# Designing an antibody Fv against endoribonuclease YoeB

The target is endoribonuclease YoeB from Lactobacillales.

Target sequence: MNVIWSDESWKDFEYWLDNDKKISKRIRKLIKNTRCTPFEGIGKPEPLKGDMSGLWSRRITNEHRFIYFIDDNGLNIVSVRFHYFD

Starting Fv, numbered sequentially along each chain: VH: EVQLVQSGAEVKKPGESLKISCKGSGYTFTSYFIGWVRQMPGKGLEWMGDILIAFSFITYSEKFKVQVTISADKSISTAYLQWSSLKASDTAMYYCARTLRTKRGGSRRLFDYWGQGTLVTVSS VL: DIVMTQTPLSLSVTPGQPASISCRSSQSLLNYFGYNLLHWYLQKPGQSPQLLIYKVSNRASGVPDRFSGSGSGTDFTLKISRVEAEDVGVYYCSQTLNNTATFGQGTKVEIK

Backbone model:
């Protein structure tokens, strides 16, 4: 399926590409796995609740989350940076 | 019931700024996309862009990307469409609309509820 | 961008008679999951658009069963089995593929 970034989420991924190869490689692995199994697999995929209902989360690290949703156009990447500061 | 209520009609001059609003009720506003659709007088429908309120996740149509700003205030369940400098060619009806949503994923840009429209007239 | 072409652009129908509107896309509307992302809206005079049919053939809530959709790939059809006075307005097809949306130019349906 297609992978869709916003300007914001793409900028955060570029930050990881420039500043932390381990995290950027982890995000690539999460994307690859999510494209195959959107709601199961690595990173403990969990549905978000409350105001974020309909979004999903997978763990990048203790501090960082991969936030996404699946629609008719593909995998939409909402955030790849900081979950507990929101 | 689900409702989208838009701000009232506007009469403006070229070069003026404008911000129109779309207030949602009867559902969890932050969990849906709000799209903006333009209809020029006597013309068809044009998708301008949309926003997922919870993350301010915004997509613009390439045609409108530099012409308008889409934003929201989730504390008052309101989305906005804004121009910094209006042109006569911005004279149109502007609709906000909510996406149809399903359990397994959204049908983004498939609009099941529409606001009443805001008529914007820009003339000297 | 995907161009949506409707035919006819105007249609005058005797009440109780069928009507058919064609919509053609410049490329296939089939998505990764095997759905054709083609939808139909009606805009009645002086009103906002309303969703009629989504993903080719699924009627939206409250839409009478005299409305039906069919087609695949690039060619799609909306049919009204028996046109009623309340069906007057402009019908738009819409596509939602490629993280975009575009609409056909509209078909004005009138009663004669």
């Amino acid at each position: 399926m297609n992978v869709i970034w916003s300007d914001e989420s793409w900028k955060d991924f570029e930050y990881w590409l420039d500043n932390d190869k381990k995290i950027s490689k982890r995000i690539r692995k999460l994307i690859k796995n999510t494209r195959c199994t959107p709601f199961e697999g690595i990173g403990k995929p969990e549905p978000l609740k409350g105001d974020m209902s309909g979004l999903w989360s997978r763990r990048i690290t203790n501090e960082h989350r991969f936030i996404y949703f699946i629609d008719d156009n593909g995998l939409n990447i909402v955030s790849v940076r900081f979950h507990y500061f929101d | 019931e689900v409702q989208l209520v838009q701000s009232g009609a506007e009469v403006k001059k070229p070069g003026e700024s404008l911000k129109i609003s779309c207030k949602g009720s009867g559902y969890t506003f932050t969990s849906y996309f709000i799209g903006w659709v333009r209809q020029m007088p006597g013309k068809g429908l044009e998708w301008m862009g949309d926003i997922l309120i919870a993350f301010s996740f915004i997509t613009y149509s390439e045609k409108f990307k530099v012409q308008v700003t889409i934003s929201a205030d989730k504390s008052i369940s309101t989305a906005y469409l804004q121009w910094s400098s209006l042109k006569a060619s911005d004279t149109a009806m502007y609709y906000c609309a909510r996406t149809l949503r399903t359990k397994r994923g959204g049908s983004r840009r498939l609009f099941d509820y529409w606001g009443q429209g805001t008529l914007v007239t820009v003339s000297s | 961008d995907i161009v949506m072409t409707q035919t006819p652009l105007s249609l005058s129908v005797t009440p109780g008679q069928p009507a058919s509107i064609s919509c053609r896309s410049s490329q296939s509307l089939l998505n990764y999951f095997g759905y054709n992302l083609l939808h139909w809206y009606l805009q009645k005079p002086g009103q906002s658009p309303q969703l009629l049919i989504y993903k080719v053939s699924n009627r939206a809530s409250g839409v009478p069963d005299r409305f039906s959709g069919s087609g695949s790939g690039t060619d799609f059809t909306l049919k009204i089995s028996r046109v009623e006075a309340e069906d007057v307005g402009v019908y738009y097809c819409s596509q939602t593929l490629n993280n975009t949306a575009t609409f056909g130019q509209g078909t004005k349906v009138e009663i004669k």

Nothing here is measured: all structures and binding effects are computational predictions.

## 1. Heavy-chain F55H and light-chain N99W

Heavy-chain F55H with light-chain N99W is strongly disfavored by the calculation. Originally, heavy-chain F55 nestles among the target's hydrophobic M52, L55, I67 and V78, while light-chain N99 meets target I4 and N73. Polar histidine may suit that greasy patch poorly, but the variant cannot be placed reliably on the target. The starting design remains the incumbent.

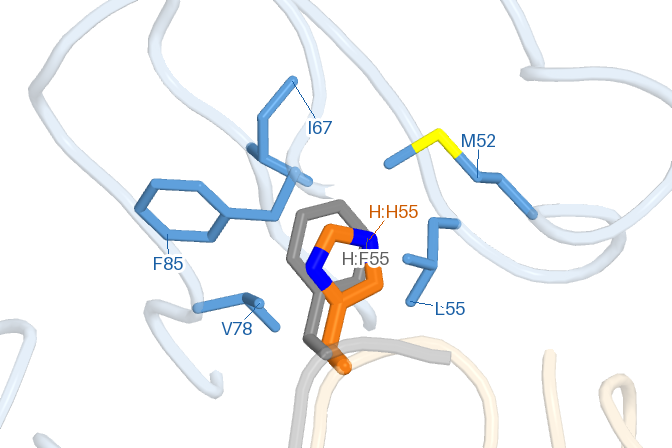
Heavy-chain F55H, with the old side chain gray, the new one orange, and target M52, L55, I67 and V78 blue. In every panel, a dashed line is a polar contact in that particular model; the text follows the consensus of the predictions, so the two can differ.

## 2. Heavy-chain S107N and light-chain N99S

Pairing heavy-chain S107N with light-chain N99S comes out far behind in the prediction. Heavy-chain S107 hydrogen-bonds to target D72, a geometry the longer asparagine might disturb. With no dependable model of the new complex, neither substitution can be singled out.

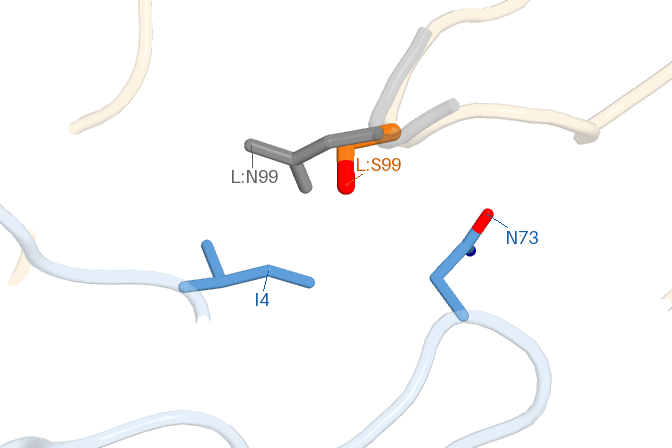
Light-chain N99S beside target I4 and N73.

## 3. Heavy-chain G105I/G106R

The calculation strongly favors heavy-chain G105I/G106R, which becomes the incumbent. In CDR-H3, G105 only grazes target I70, whereas isoleucine rests against target F39, I70 and D71. Arginine at 106 keeps the backbone hydrogen bond to target D72, adds bonds to the backbones of target G54 and I70, and lies along target F69 and D71. Replacing the glycines probably fills empty space and may also stiffen the loop.

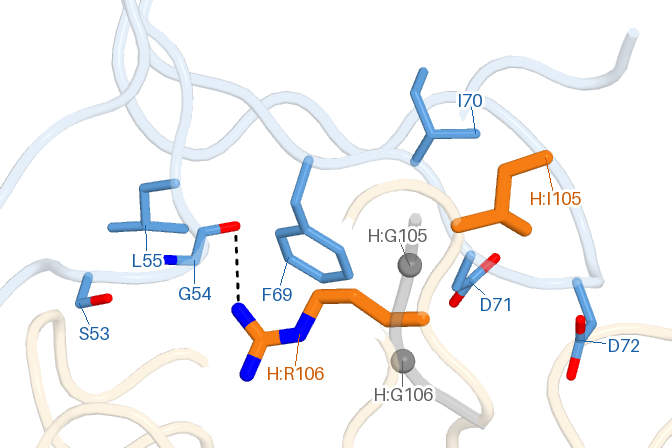
Heavy-chain G105I/G106R with target G54, F69, I70, D71 and D72.

## 4. Heavy-chain S31T/L52V

Heavy-chain S31T/L52V is predicted to be beneficial and is carried forward. In CDR-H1, threonine keeps serine's contact with target S53 and also reaches target D51. In CDR-H2, valine touches target F69 as leucine does. Nearby, heavy-chain R108 gains contact with that ring but loses its salt bridge to target D71. The β-branched side chains may fit more snugly, though their contributions cannot be separated.

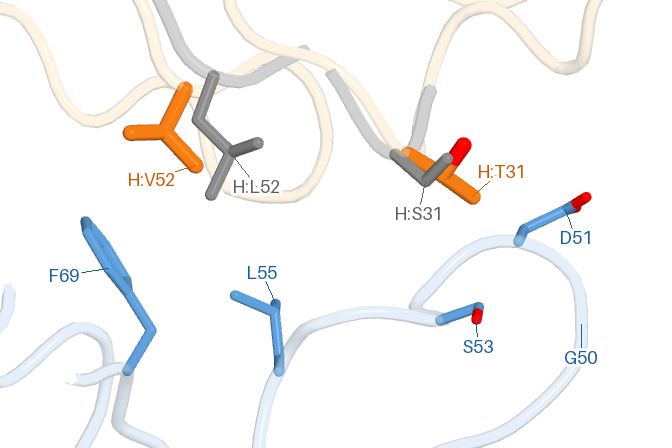
Heavy-chain S31T/L52V near target D51, S53 and F69.

## 5. Heavy-chain F33A/I105G

Heavy-chain F33A/I105G falls far behind the incumbent in the prediction. Alanine gives up the aromatic contact with target F69, and glycine trades isoleucine's packing against target F39, I70 and D71 for a faint touch on I70. Both substitutions remove nonpolar surface from the interface, a likely reason for the drop.

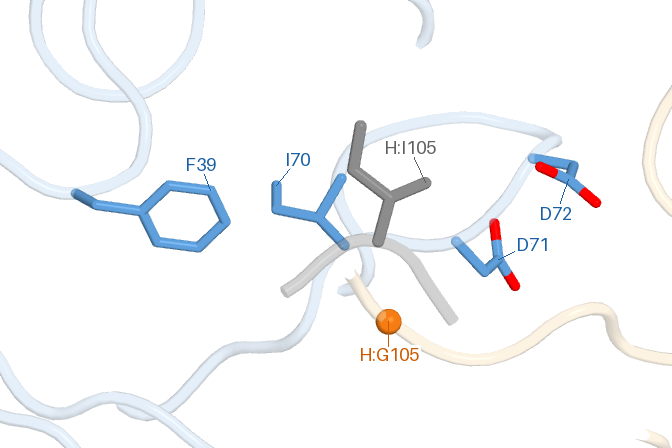
Heavy-chain I105G with target F39, I70, D71 and D72.

## 6. Heavy-chain R106I/R108Q

Heavy-chain R106I/R108Q is predicted to be highly deleterious. Isoleucine preserves the backbone pairing with target I70 and D72 but loses the hydrogen bond to target G54. Glutamine stays against target F69 but lacks the bond to target N76. Neither reaches the target's acidic D71, suggesting that arginine's length, charge or hydrogen bonding matters at one or both positions.

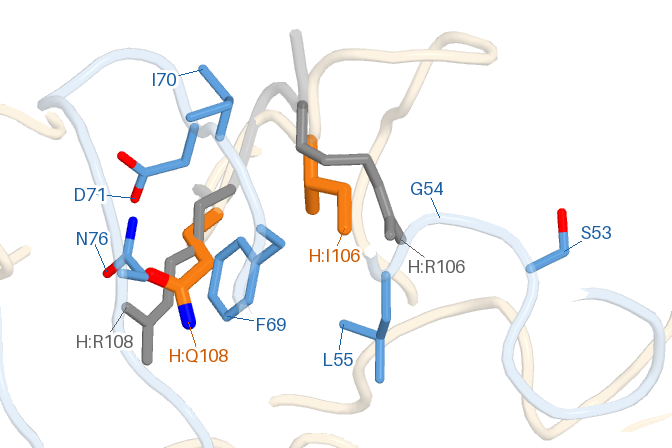
Heavy-chain R106I/R108Q among target G54, F69, D71 and N76.

## 7. Heavy-chain F57Y/R104I

The calculation disfavors heavy-chain F57Y/R104I. Tyrosine retains phenylalanine's contacts with target S6, F69 and V78, exchanges target W5 for I77, and hydrogen-bonds to target N76. Heavy-chain position 104 touches target F39 before and after. These contacts do not readily explain the decline.

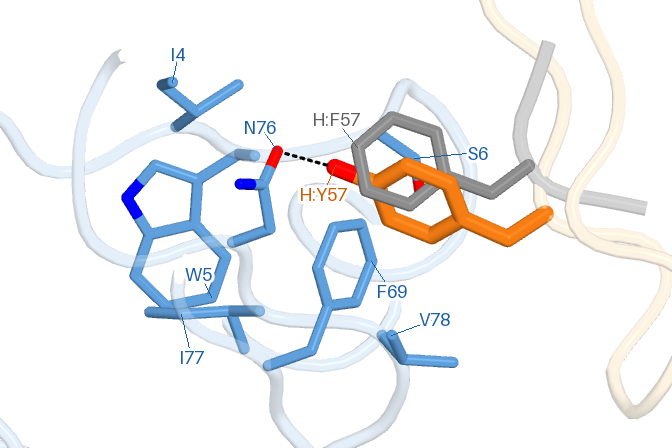
Heavy-chain F57Y with target W5, S6, F69, N76, I77 and V78.

## 8. Light-chain F33K/T96Y

Light-chain F33K/T96Y comes out far behind in the prediction. Lysine abandons phenylalanine's hydrophobic contacts with target M1 and I70. Tyrosine keeps the backbone bond to target N73 and adds a hydrogen bond to target D72, but light-chain Y35 loses its own bond to that aspartate. The new bond may therefore just replace an old one, leaving the lost packing uncompensated.

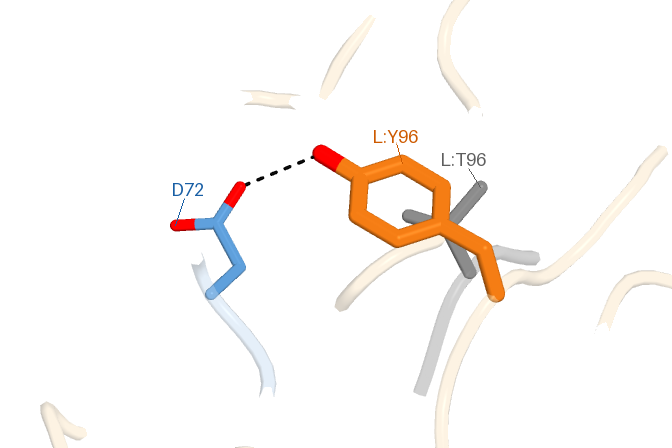
Light-chain T96Y beside target D72.

## 9. Heavy-chain R104V and light-chain Y32W

Combining heavy-chain R104V with light-chain Y32W is predicted to be deleterious. Valine still meets target F39 and tryptophan still meets target M1, but heavy-chain I105 slips off F39. Together with trial 7, this hints that arginine suits heavy-chain position 104 better than a branched hydrophobic residue, although neither trial isolates it.

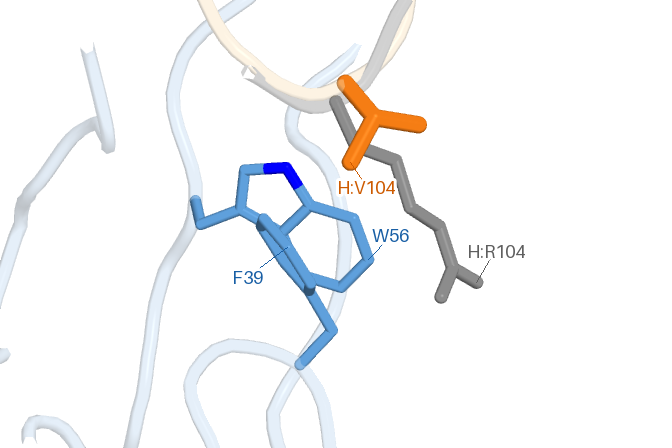
Heavy-chain R104V near target F39 and W56.

## 10. Heavy-chain I53P/R108G

Heavy-chain I53P/R108G is strongly disfavored by the calculation, which finds no trustworthy binding arrangement. In the incumbent, heavy-chain I53 makes no consistent target contact, while R108 leans on target F69 and D71 and hydrogen-bonds to target N76. Glycine has no side chain to do that work, and proline could distort CDR-H2.

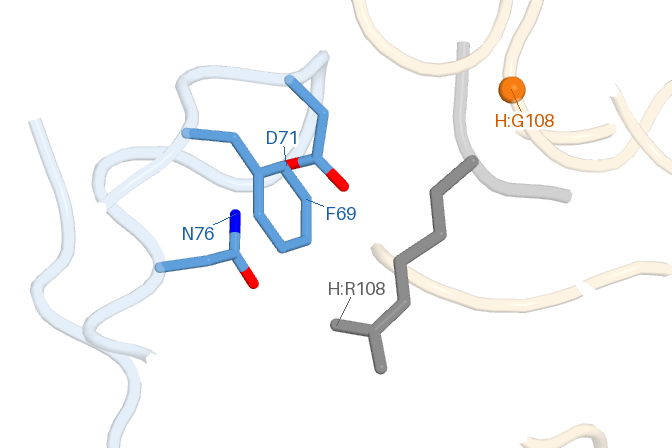
Heavy-chain R108G with target F69, D71 and N76.

## 11. Heavy-chain T30D/F55Y

Heavy-chain T30D/F55Y trails the incumbent in the prediction. Aspartate loses threonine's hydrogen bond to the backbone of target D51 and puts a negative charge beside that acidic residue. Tyrosine keeps most of phenylalanine's contacts, though not target Y84, and heavy-chain R106 lets go of target G54 and F69. Charge repulsion and a hydroxyl in hydrophobic surroundings are both plausible costs.

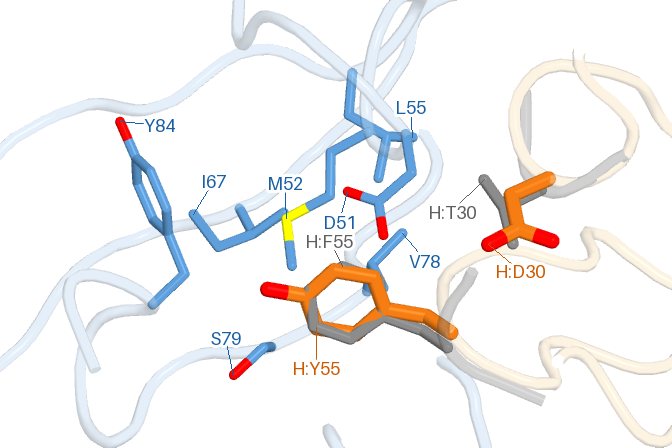
Heavy-chain T30D/F55Y with target D51, M52, L55, I67, V78 and Y84.

## 12. Heavy-chain I53T/T99S

Heavy-chain I53T/T99S comes out ahead in the prediction and becomes the incumbent. Neither position, in CDR-H2 and CDR-H3 respectively, consistently touches the target before or after. Elsewhere, heavy-chain F57 gains contact with target I4 and N76, while heavy-chain T30 loses its packing against target D51. The benefit may be indirect, arising from how the loops settle.

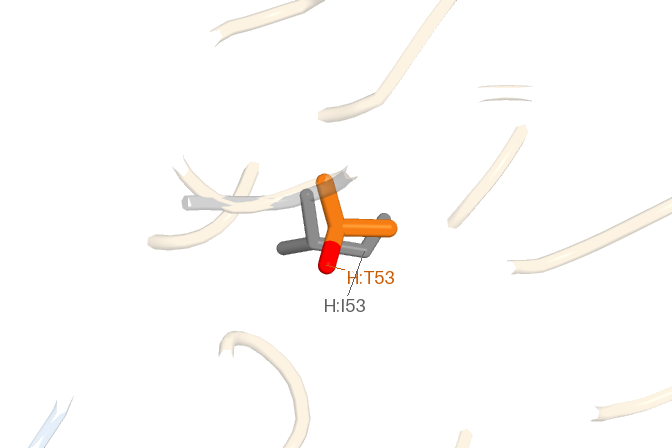
Heavy-chain I53T, with no target residue near enough to draw.

## 13. Heavy-chain F57N and light-chain Y32V

The calculation strongly disfavors heavy-chain F57N with light-chain Y32V. Phenylalanine spans target I4, W5, S6, F69, N76 and V78, whereas asparagine reaches only S6, forming a hydrogen bond. Valine keeps the contact with target M1, but light-chain Y35 disengages from target D72. The new bond probably cannot repay the loss of so much packing.

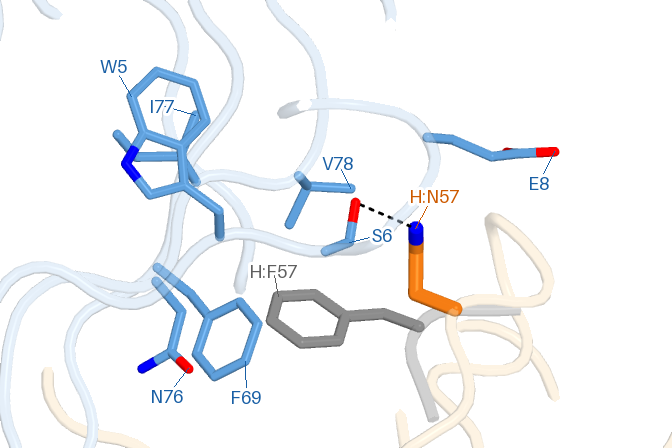
Heavy-chain F57N among target W5, S6, F69, N76 and V78.

## 14. Light-chain N31L/Y32Q

Light-chain N31L/Y32Q is predicted to be highly deleterious. Leucine cannot reproduce asparagine's hydrogen bond to the backbone of target D72, and glutamine loses tyrosine's contact with target M1. The modelled Fv also sits differently on the target, suggesting that this part of CDR-L1 helps orient it.

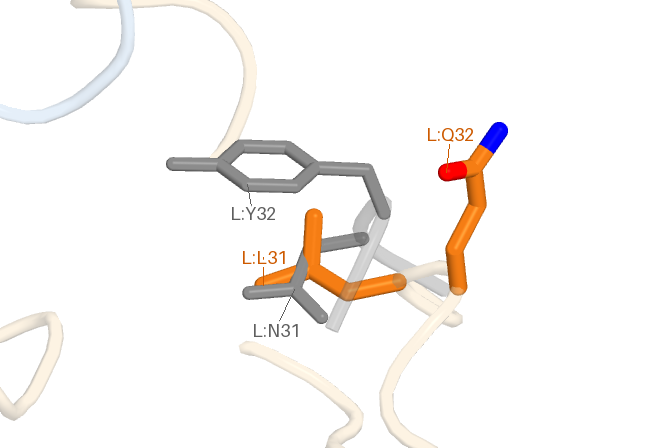
Light-chain N31L/Y32Q, with the old binder laid onto the new pose and no target residue near enough to draw.

## 15. Heavy-chain R109N and light-chain N31K

Heavy-chain R109N with light-chain N31K lands far behind in the prediction. Heavy-chain R109 only brushes target D71 and N73, while light-chain N31 bonds to the backbone of target D72. Lysine, like leucine, may fail to preserve that bond, but the new complex is too uncertain to confirm this.

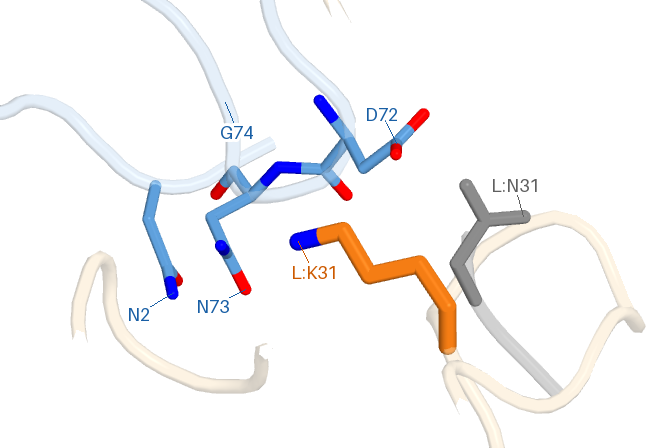
Light-chain N31K near target N2, D72, N73 and G74.

## The resulting design

The best design comes from trial 12 and is strongly favored over the start by the calculation, with a confidently predicted interface. It carries heavy-chain S31T/L52V/I53T/T99S/G105I/G106R and an unchanged light chain.

Final sequence: VH: EVQLVQSGAEVKKPGESLKISCKGSGYTFTTYFIGWVRQMPGKGLEWMGDIVTAFSFITYSEKFKVQVTISADKSISTAYLQWSSLKASDTAMYYCARSLRTKRIRSRRLFDYWGQGTLVTVSS VL: DIVMTQTPLSLSVTPGQPASISCRSSQSLLNYFGYNLLHWYLQKPGQSPQLLIYKVSNRASGVPDRFSGSGSGTDFTLKISRVEAEDVGVYYCSQTLNNTATFGQGTKVEIK

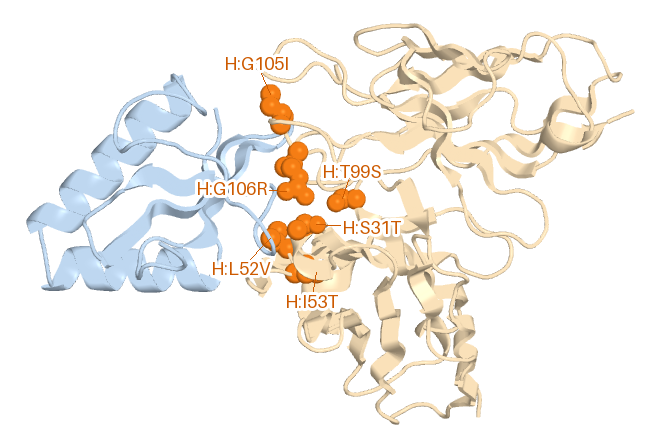
The final complex, with the target pale blue, the binder pale orange, and side chains that differ from the start as orange spheres.

## What YoeB wants from a binder

Because the substitutions come in pairs, preferences at single positions are inferences.

The predictions favor aromatic packing from the heavy chain: F55 in the patch formed by target M52, L55, I67 and V78, with F33 and F57 against target F69. Compact heavy-chain T31 and V52 fit alongside. In CDR-H3, they favor hydrophobic I105 against target F39 and I70, long, hydrogen-bonding arginines at 106 and 108 near target D71, and small, polar S107 at target D72.

On the light chain, the favored design keeps aromatic Y32 and F33 over target M1. It surrounds target D72 with hydrogen bonds from light-chain N31 and Y35 and a salt bridge from light-chain K55.

The predictions argue against making the contacting phenylalanines smaller or more polar, trimming the CDR-H3 side chains, replacing light-chain N31, or placing an acid beside target D51. They favor preserving broad packing over trading it for an extra hydrogen bond.